The target was the 2-oxoglutarate dehydrogenase E1 component from Sphingomonas, possibly just one domain of it: MKLVDYLEAHSLTHEQFAGILGCSQPTVTRFVHGIRRPSRFLMRRIAEATGGVVTPNDFLDESPPPFQDPPRRHRRTAPGMATA

The starting binder was a nanobody, numbered here sequentially along its chain rather than by an antibody scheme: QVQLVESGGGSVQAGGSLRLSCAASGSSFSSYNMGWYRQAPGKQRELVAAIPTNGFEIYADFVKGRFTISRDNAKNTVYLQMNSLKPEDTAVYYCKAWLGDDDYDTELGDYWGQGTQVTVSS

In silico complex, binder last:
Amino acid sequence: MKLVDYLEAHSLTHEQFAGILGCSQPTVTRFVHGIRRPSRFLMRRIAEATGGVVTPNDFLDESPPPFQDPPRRHRRTAPGMATA
Amino acid sequence: QVQLVESGGGSVQAGGSLRLSCAASGSSFSSYNMGWYRQAPGKQRELVAAIPTNGFEIYADFVKGRFTISRDNAKNTVYLQMNSLKPEDTAVYYCKAWLGDDDYDTELGDYWGQGTQVTVSS
């Protein structure tokens, strides 16, 4: 099931789901819109939170370019921006 | 790192109530997202309720107002008040603590308790 369809079916906001995953609301919004693919680590948390209904394959169809998250140094230097 | 110990499980008849507690030891309890998951035999572990560091209470649909999650940062404890219990609520209930970050380069710790059995008989 696509993440957007899961969130709608279960009446979950992007902010609520971000809280379940432990990420920011803009990050979930990017996942929903196919702008960013979840990391292996967040894919595990997504599978746990959805009881396996949302799978890694559900993100492949919405991502024209096969790009992953930025390199390791990226968001760890923006604590205020990630939480604001 | 954090260690989690659940308590309050047991057997109850349908319609009954139980209060689960999860005592955390280790560093910085207030920095952890906390939640309850459950696993029935032959099923995948599923979210029951979460209470992230911002204090929002998030519930799975099947809860339908029957359960209440809360946390007491002074006591390093998270609670799940379960009312109007049904036989389908029978499962092992796990406390989970996890850290959040938008930086996905670093594996952040997910910490689980050992689980407490909840059995609801009809």

The site centered on two largely helical stretches of the target, one around G19 and I20 and the other running from F41 to E48. The binder's L47, P52 and I58 lay against the first, while its K96 and D110 formed salt bridges with E48 and R45 in the second. The binder's CDR3 loop bridged the two through W98 and reached as far as R76 in the target's C-terminal tail. All structures and binding effects described here were computed, not measured. Each mutant was made from the best design so far, called the baseline, and compared with it.

The first mutant was P52->D + D102->E. In CDR2, P52 had rested on target G19, and in CDR3, D102 had hydrogen-bonded to target S24 and T27. Predicted binding moved sharply downward, and the baseline stayed. The mutant could not be placed reliably on the target. Either a charge beside G19 or a longer reach toward S24 might have been responsible, but the pair could not separate them.

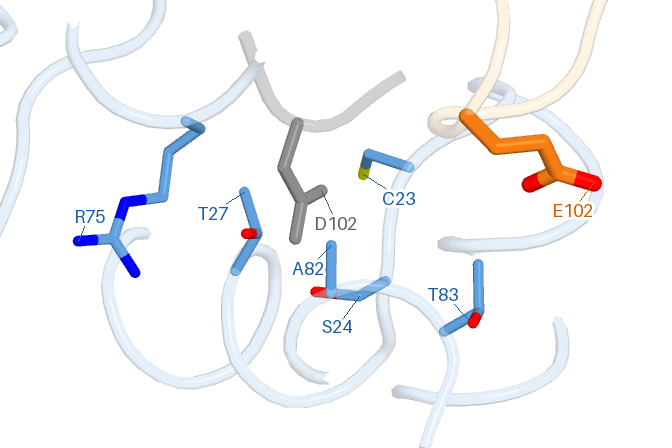
D102->E on the earlier pose near target S24 and T27, with the old side chain gray, the new one orange and target residues blue. Here and below, any dashes link polar atoms that lie close in one sampled model; the description keeps to bonds found in a majority of the models.

Next came G100->N in CDR3, where the glycine had only grazed target G22. Judged against the baseline, the predicted effect was an improvement, and the change was kept. N100 packed against G22, and binder D101 gained contact with target F41, although binder Y104 left target R36 and S39. A target glycine leaves room for a partner's side chain, and asparagine probably filled some of it.

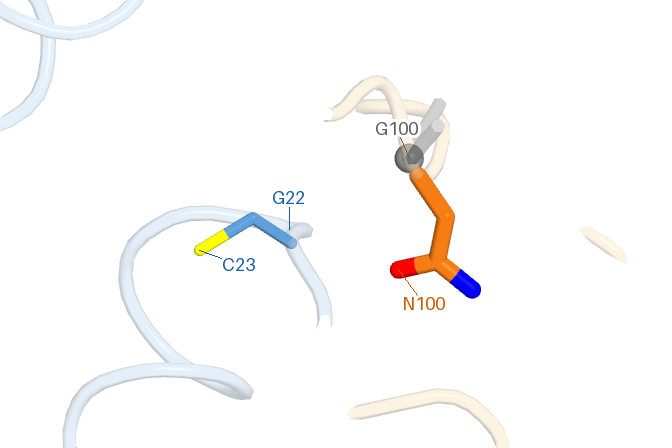
G100->N beside target G22 and C23.

A50->P altered a CDR2 alanine that had made only faint contact with target I20. According to the structural model, it decreased binding, and it was dropped. The proline did pack on I20, and binder E107 picked up target F41, so the contacts did not explain the loss. Proline lacks a backbone NH and restricts the chain, which may have strained the strand leading into the loop.

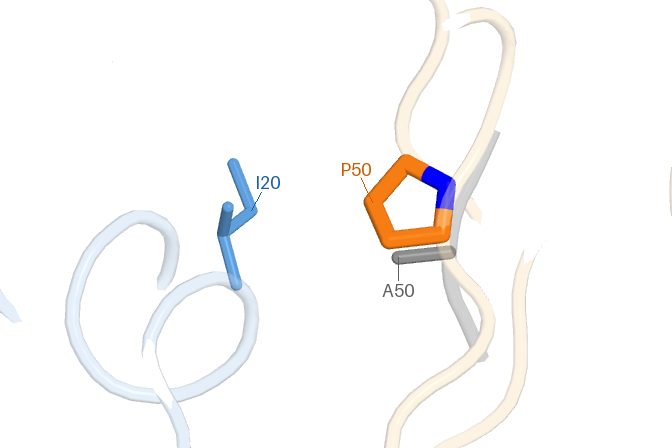
A50->P beside target I20.

N33->R + D103->N changed residues in CDR1 and CDR3. N33 had just reached target G22, and D103 had by then only skimmed target R36 and S39. The predicted effect was strongly detrimental, and neither change was retained. No dependable pose emerged. A bulky arginine may have crowded the interface, or removing an acid near R36 may have mattered.

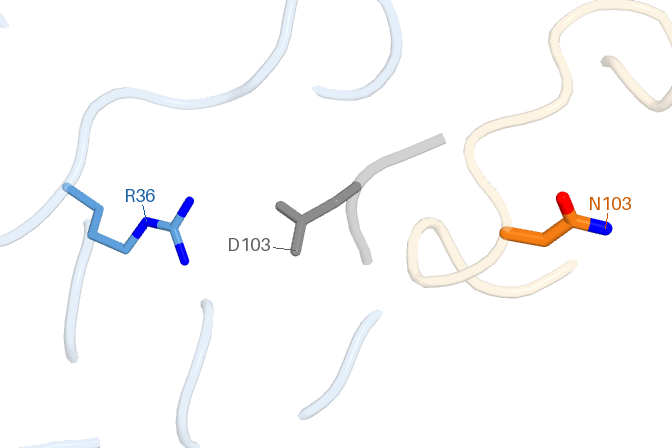
D103->N on the earlier pose near target R36.

P52->H changed the proline lying on target G19, this time alone. With histidine there, the binder was expected to bind far worse, so proline stayed. The model found no convincing complex. Both mutants that replaced P52 had lost their pose, suggesting that its compact, nonpolar ring suited the close approach to G19, held CDR2 in shape, or both.

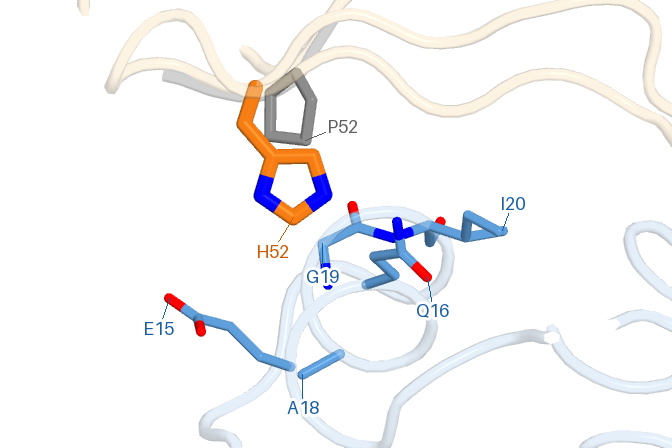
P52->H on the earlier pose near target Q16, G19 and I20.

F56->I replaced a CDR2 ring that had leaned on target E15. In silico, affinity was about the same, and the baseline stood. Isoleucine hardly reached E15, while binder W112 gained contact with target E48. An aromatic ring against an acidic side chain had probably contributed little.

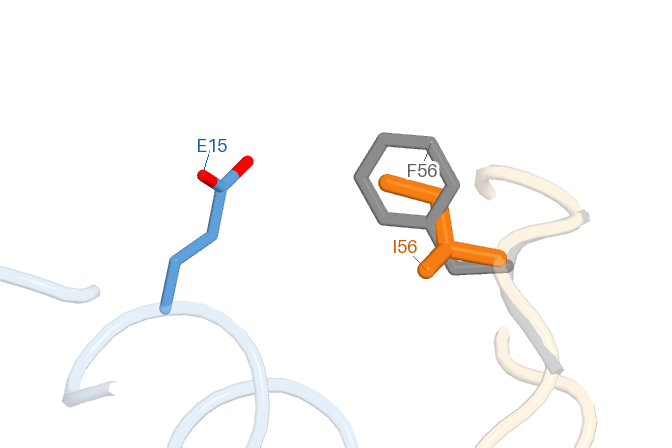
F56->I near target E15, with the old binder laid onto the new pose.

Y104->V changed a CDR3 tyrosine that had no consistent target contact in this baseline. Predicted binding moved in neither direction, and the change was not adopted. Valine made no lasting contact either, and target F41 merely exchanged binder D101 for binder E107. The large ring appeared dispensable here.

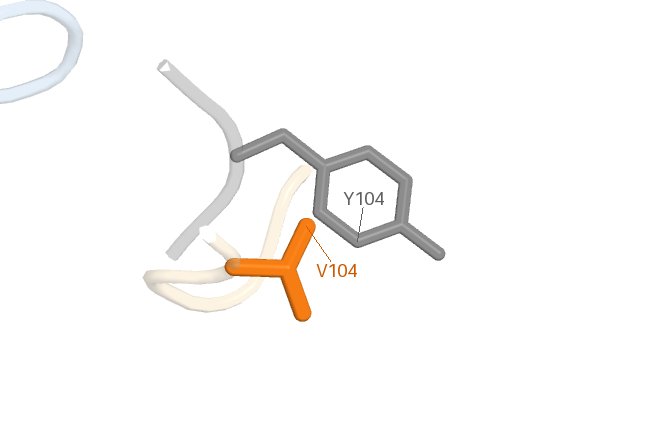
Y104->V, with no target residue close enough to be drawn.

D103->E lengthened the CDR3 acid that had lain loosely near target R36 and S39. Relative to the baseline, binding was predicted to improve, and E103 was carried forward. It formed a backbone-to-backbone hydrogen bond with target R76, and binder Y104 also settled against R76, while binder D102 lost its bond to target T27. Because the new bond used the backbone, the gain may have come from a repositioning of loop and tail rather than from a direct charge pair.

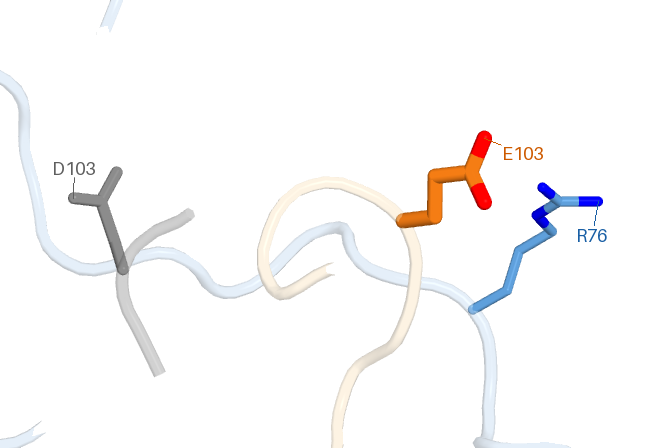
D103->E beside target R76, with the old binder laid onto the new pose.

N33->V altered, by itself, the CDR1 asparagine at the fringe of target G22. The structural model indicated a large decrease in binding, and the mutant was discarded. It had no trustworthy pose. So slight a contact could not account for this, but both mutants lacking N33 had fared badly, so its small polar side chain may have supported the neighboring binder loops.

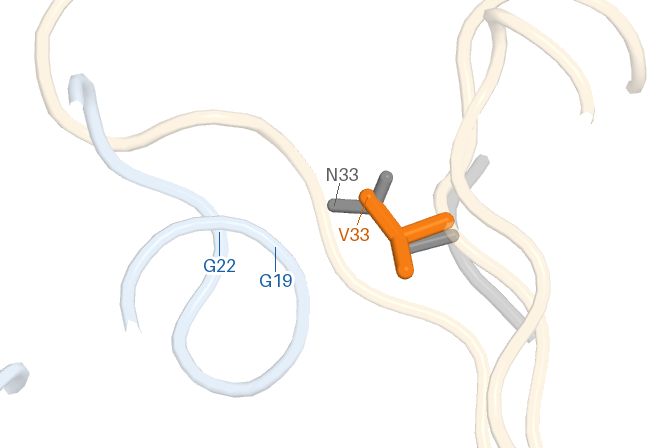
N33->V near target G19 and G22.

Y32->R replaced a CDR1 tyrosine that had hydrogen-bonded to the backbone of P79 in the target's tail. The computed effect on binding was unfavorable, and tyrosine remained. Arginine found no steady partner. Binder F56 and D110 gained packing on target E15 and F41, but binder I58 lost target G19 and binder Y104 lost target R76. A positive charge may have been poorly suited to this arginine-rich tail.

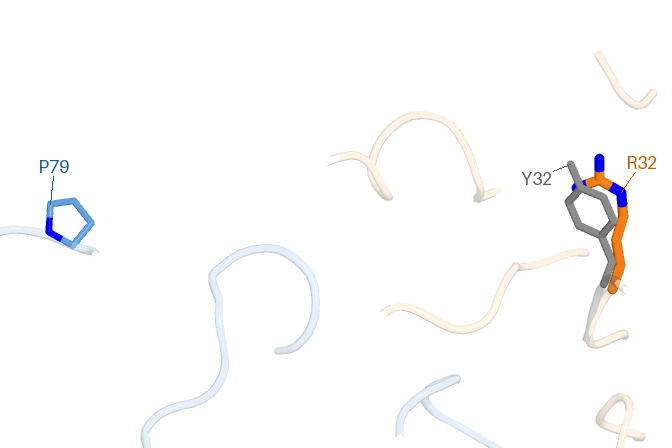
Y32->R near target P79.

S28->H enlarged another CDR1 residue, which had sat against target P79. With this change, the binder was predicted to bind worse, and it was set aside. Histidine kept no regular contact, and binder Y104 again lost target R76, although binder D102 regained target T27 and binder D110 touched target F41. The larger ring may have displaced the tail from where serine had let it lie.

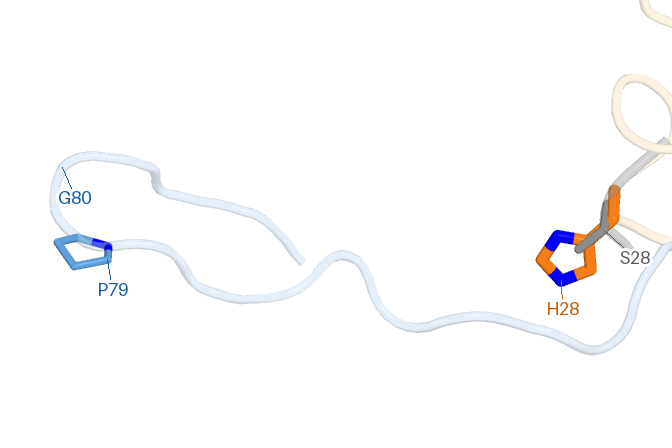
S28->H near target P79 and G80.

I58->L changed a CDR2 residue that had covered target Q16, G19 and I20. In silico, affinity fell steeply, and isoleucine was retained. Leucine still met Q16 and I20 but missed G19. Binder Y104 also lost target R76, while binder D102 recovered target T27. The two side chains are isomers, so shape was the likely issue: isoleucine branches nearer the backbone and may have fitted this helix better.

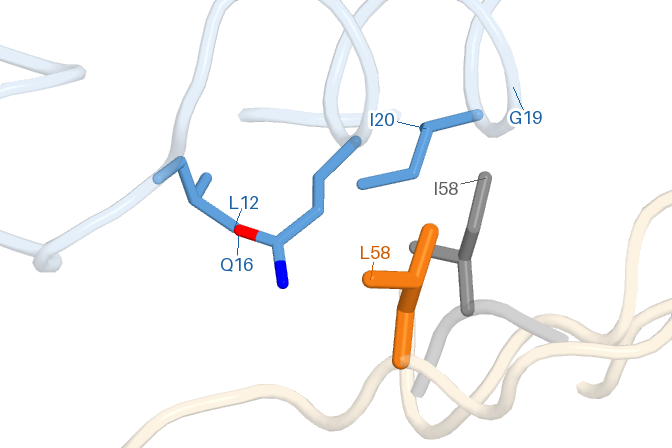
I58->L among target L12, Q16, G19 and I20.

Y104->T + D105->L changed two CDR3 residues that now lay along the target's tail. Y104 had packed against R76 through P79, and D105 had touched R75 and made a backbone hydrogen bond with R76. Predicted binding showed no clear shift, and the baseline was unchanged. T104 had no stable contact, L105 only brushed target S39 and F41, and binder D102 lost its bond to the backbone of target S24. Giving up so much at no evident cost suggested that these particular tail contacts were worth little.

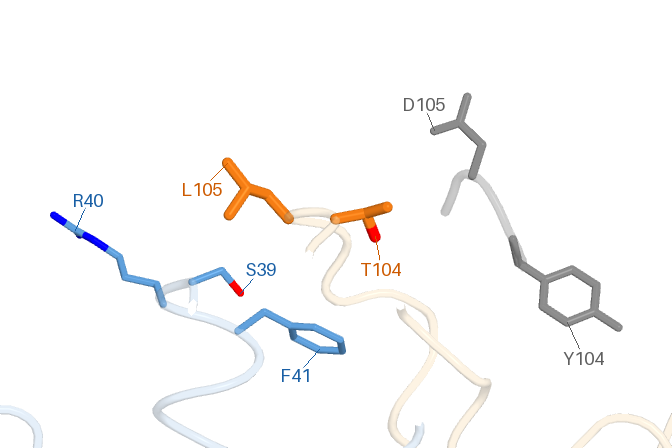
Y104->T + D105->L near target S39, R40 and F41, with the old binder laid onto the new pose.

W98->Y changed the CDR3 residue between the two helical stretches. Tryptophan had packed on target I20 and R45 and hydrogen-bonded to the backbone of I20. Against the baseline, the modelled effect was an improvement, and Y98 was adopted. Tyrosine preserved those contacts, added a hydrogen bond to the backbone of target G19, and packed on target L21 and G22. Backbone carbonyls at the end of a helix often lack partners, and a slimmer ring tipped with a hydroxyl probably reached them more easily.

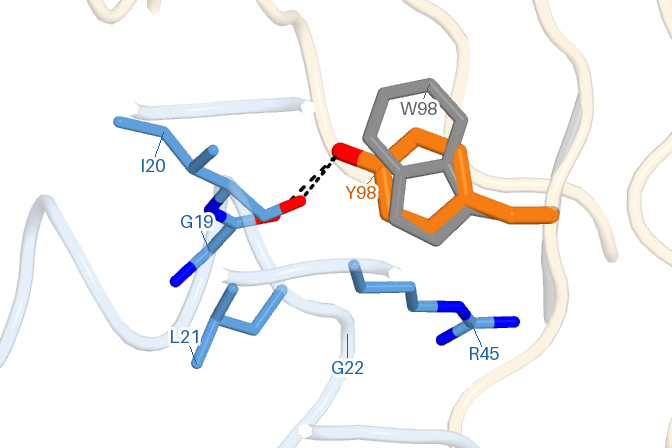
W98->Y among target G19, I20, L21, G22 and R45.

Y98->E then replaced that tyrosine, with its bonds to target G19 and I20 and its packing on L21, G22 and R45. According to the structural model, binding decreased greatly, so Y98 stayed. No credible pose was obtained. Although R45 offered a nearby positive charge, glutamate lacked the broad face of either aromatic residue and, when charged, could not donate a hydrogen bond to a carbonyl.

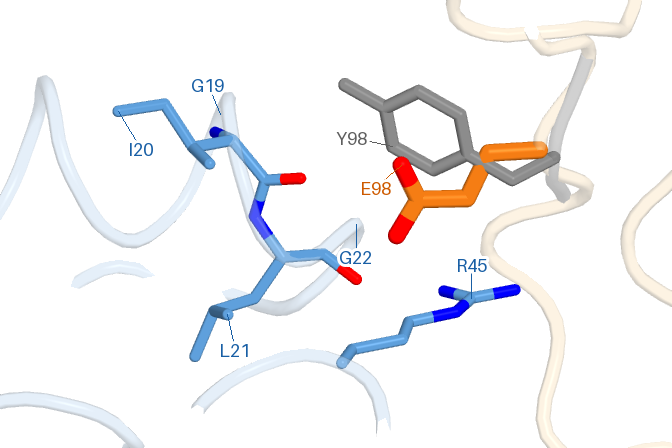
Y98->E on the earlier pose near target G19, I20 and R45.

I58->L was tried again, now alongside Y98, with the isoleucine still covering target Q16, G19 and I20. The predicted effect was detrimental, though less severely than before, and the change was rejected. This time leucine retained all of those partners. Losing G19 therefore could not be the whole explanation, and the quality of the fit or the binder's own backbone preference probably mattered.

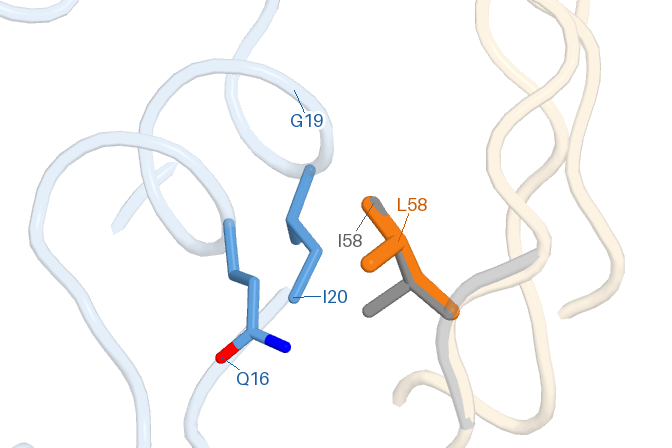
I58->L against target Q16, G19 and I20, with the old binder laid onto the new pose.

D110->E lengthened the CDR3 acid that had formed a salt bridge with target R45 while sitting close to target E48. Once it was made, the binder was expected to bind much worse, and aspartate was kept. Glutamate bridged to both R44 and R45 of the target and remained near E48, so the contacts alone did not explain the drop. The longer, more flexible side chain may have disturbed the base of CDR3 or the spacing of these crowded charges.

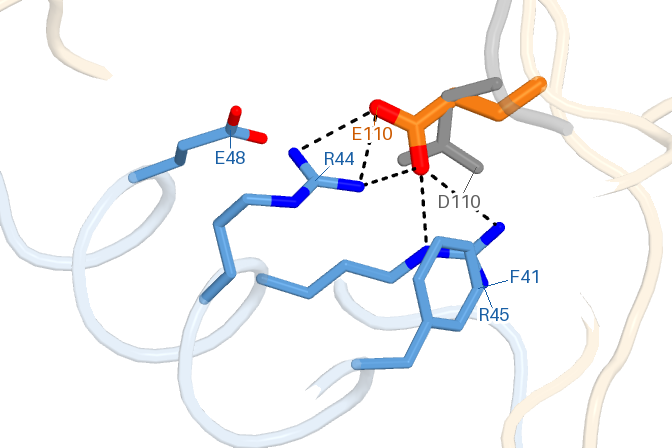
D110->E near target R44, R45 and E48, with the old binder laid onto the new pose.

L99->R + D101->Y changed two CDR3 residues that had bound through their backbones, L99 to target R45 and D101 to target G22. In silico, affinity rose, and both changes were carried forward. Both backbone bonds survived. R99 added no contact, whereas Y101 hydrogen-bonded to target S39 and packed on target F41 and L42. A ring on that hydrophobic patch was a plausible source of the gain, but neither change was tested alone.

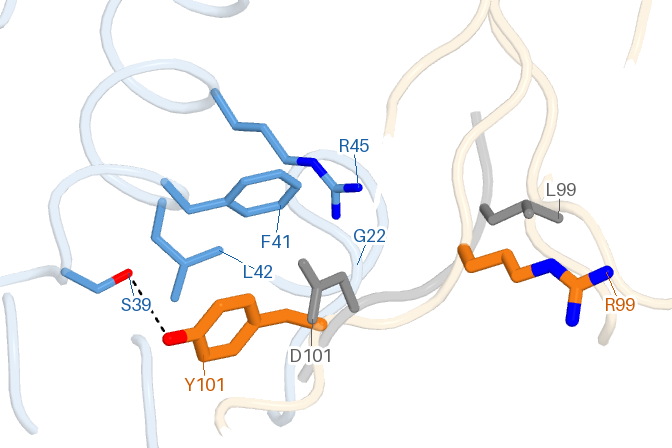
L99->R + D101->Y near target G22, S39, F41, L42 and R45.

That mutant was the best design overall, with a confidently modelled interface and far better predicted binding than the start. It carried W98->Y + L99->R + G100->N + D101->Y + D103->E: QVQLVESGGGSVQAGGSLRLSCAASGSSFSSYNMGWYRQAPGKQRELVAAIPTNGFEIYADFVKGRFTISRDNAKNTVYLQMNSLKPEDTAVYYCKAYRNYDEYDTELGDYWGQGTQVTVSS

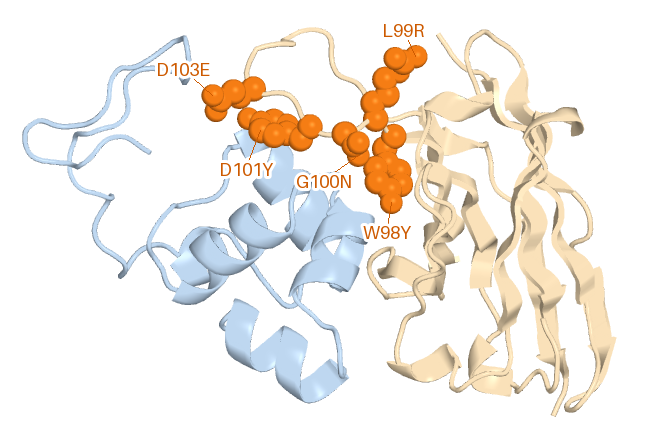
The final complex, with the target pale blue, the binder pale orange and the side chains that differ from the start as orange spheres.

For this target, the predictions favored a binder that gripped G19 through G22 on one side and F41 through E48 on the other. Binder position 98 joined the two and did best with an aromatic ring able to donate hydrogen bonds to the target's backbone. Asparagine at 100 suited the space over target G22, and tyrosine at 101, introduced together with R99, covered target F41 and L42. Compact P52 and beta-branched I58 were preferred against target G19 and I20, and short D110 was preferred opposite target R45. Binder K96 paired with target E48, and framework residues Y37, Q44, L47 and D61 completed the interface, though none of these was varied.

The predictions argued against an acid at binder position 98, a longer acid at 110, leucine at 58, proline at 50, and replacing N33 or P52. Histidine at 28 and arginine at 32 were also disfavored, whereas positions 56, 104 and 105 tolerated the changes tried. The target's tail was an inconsistent partner and was absent from the final interface, so the modelled evidence favored a close fit to the two helical stretches over extra contacts at the edges.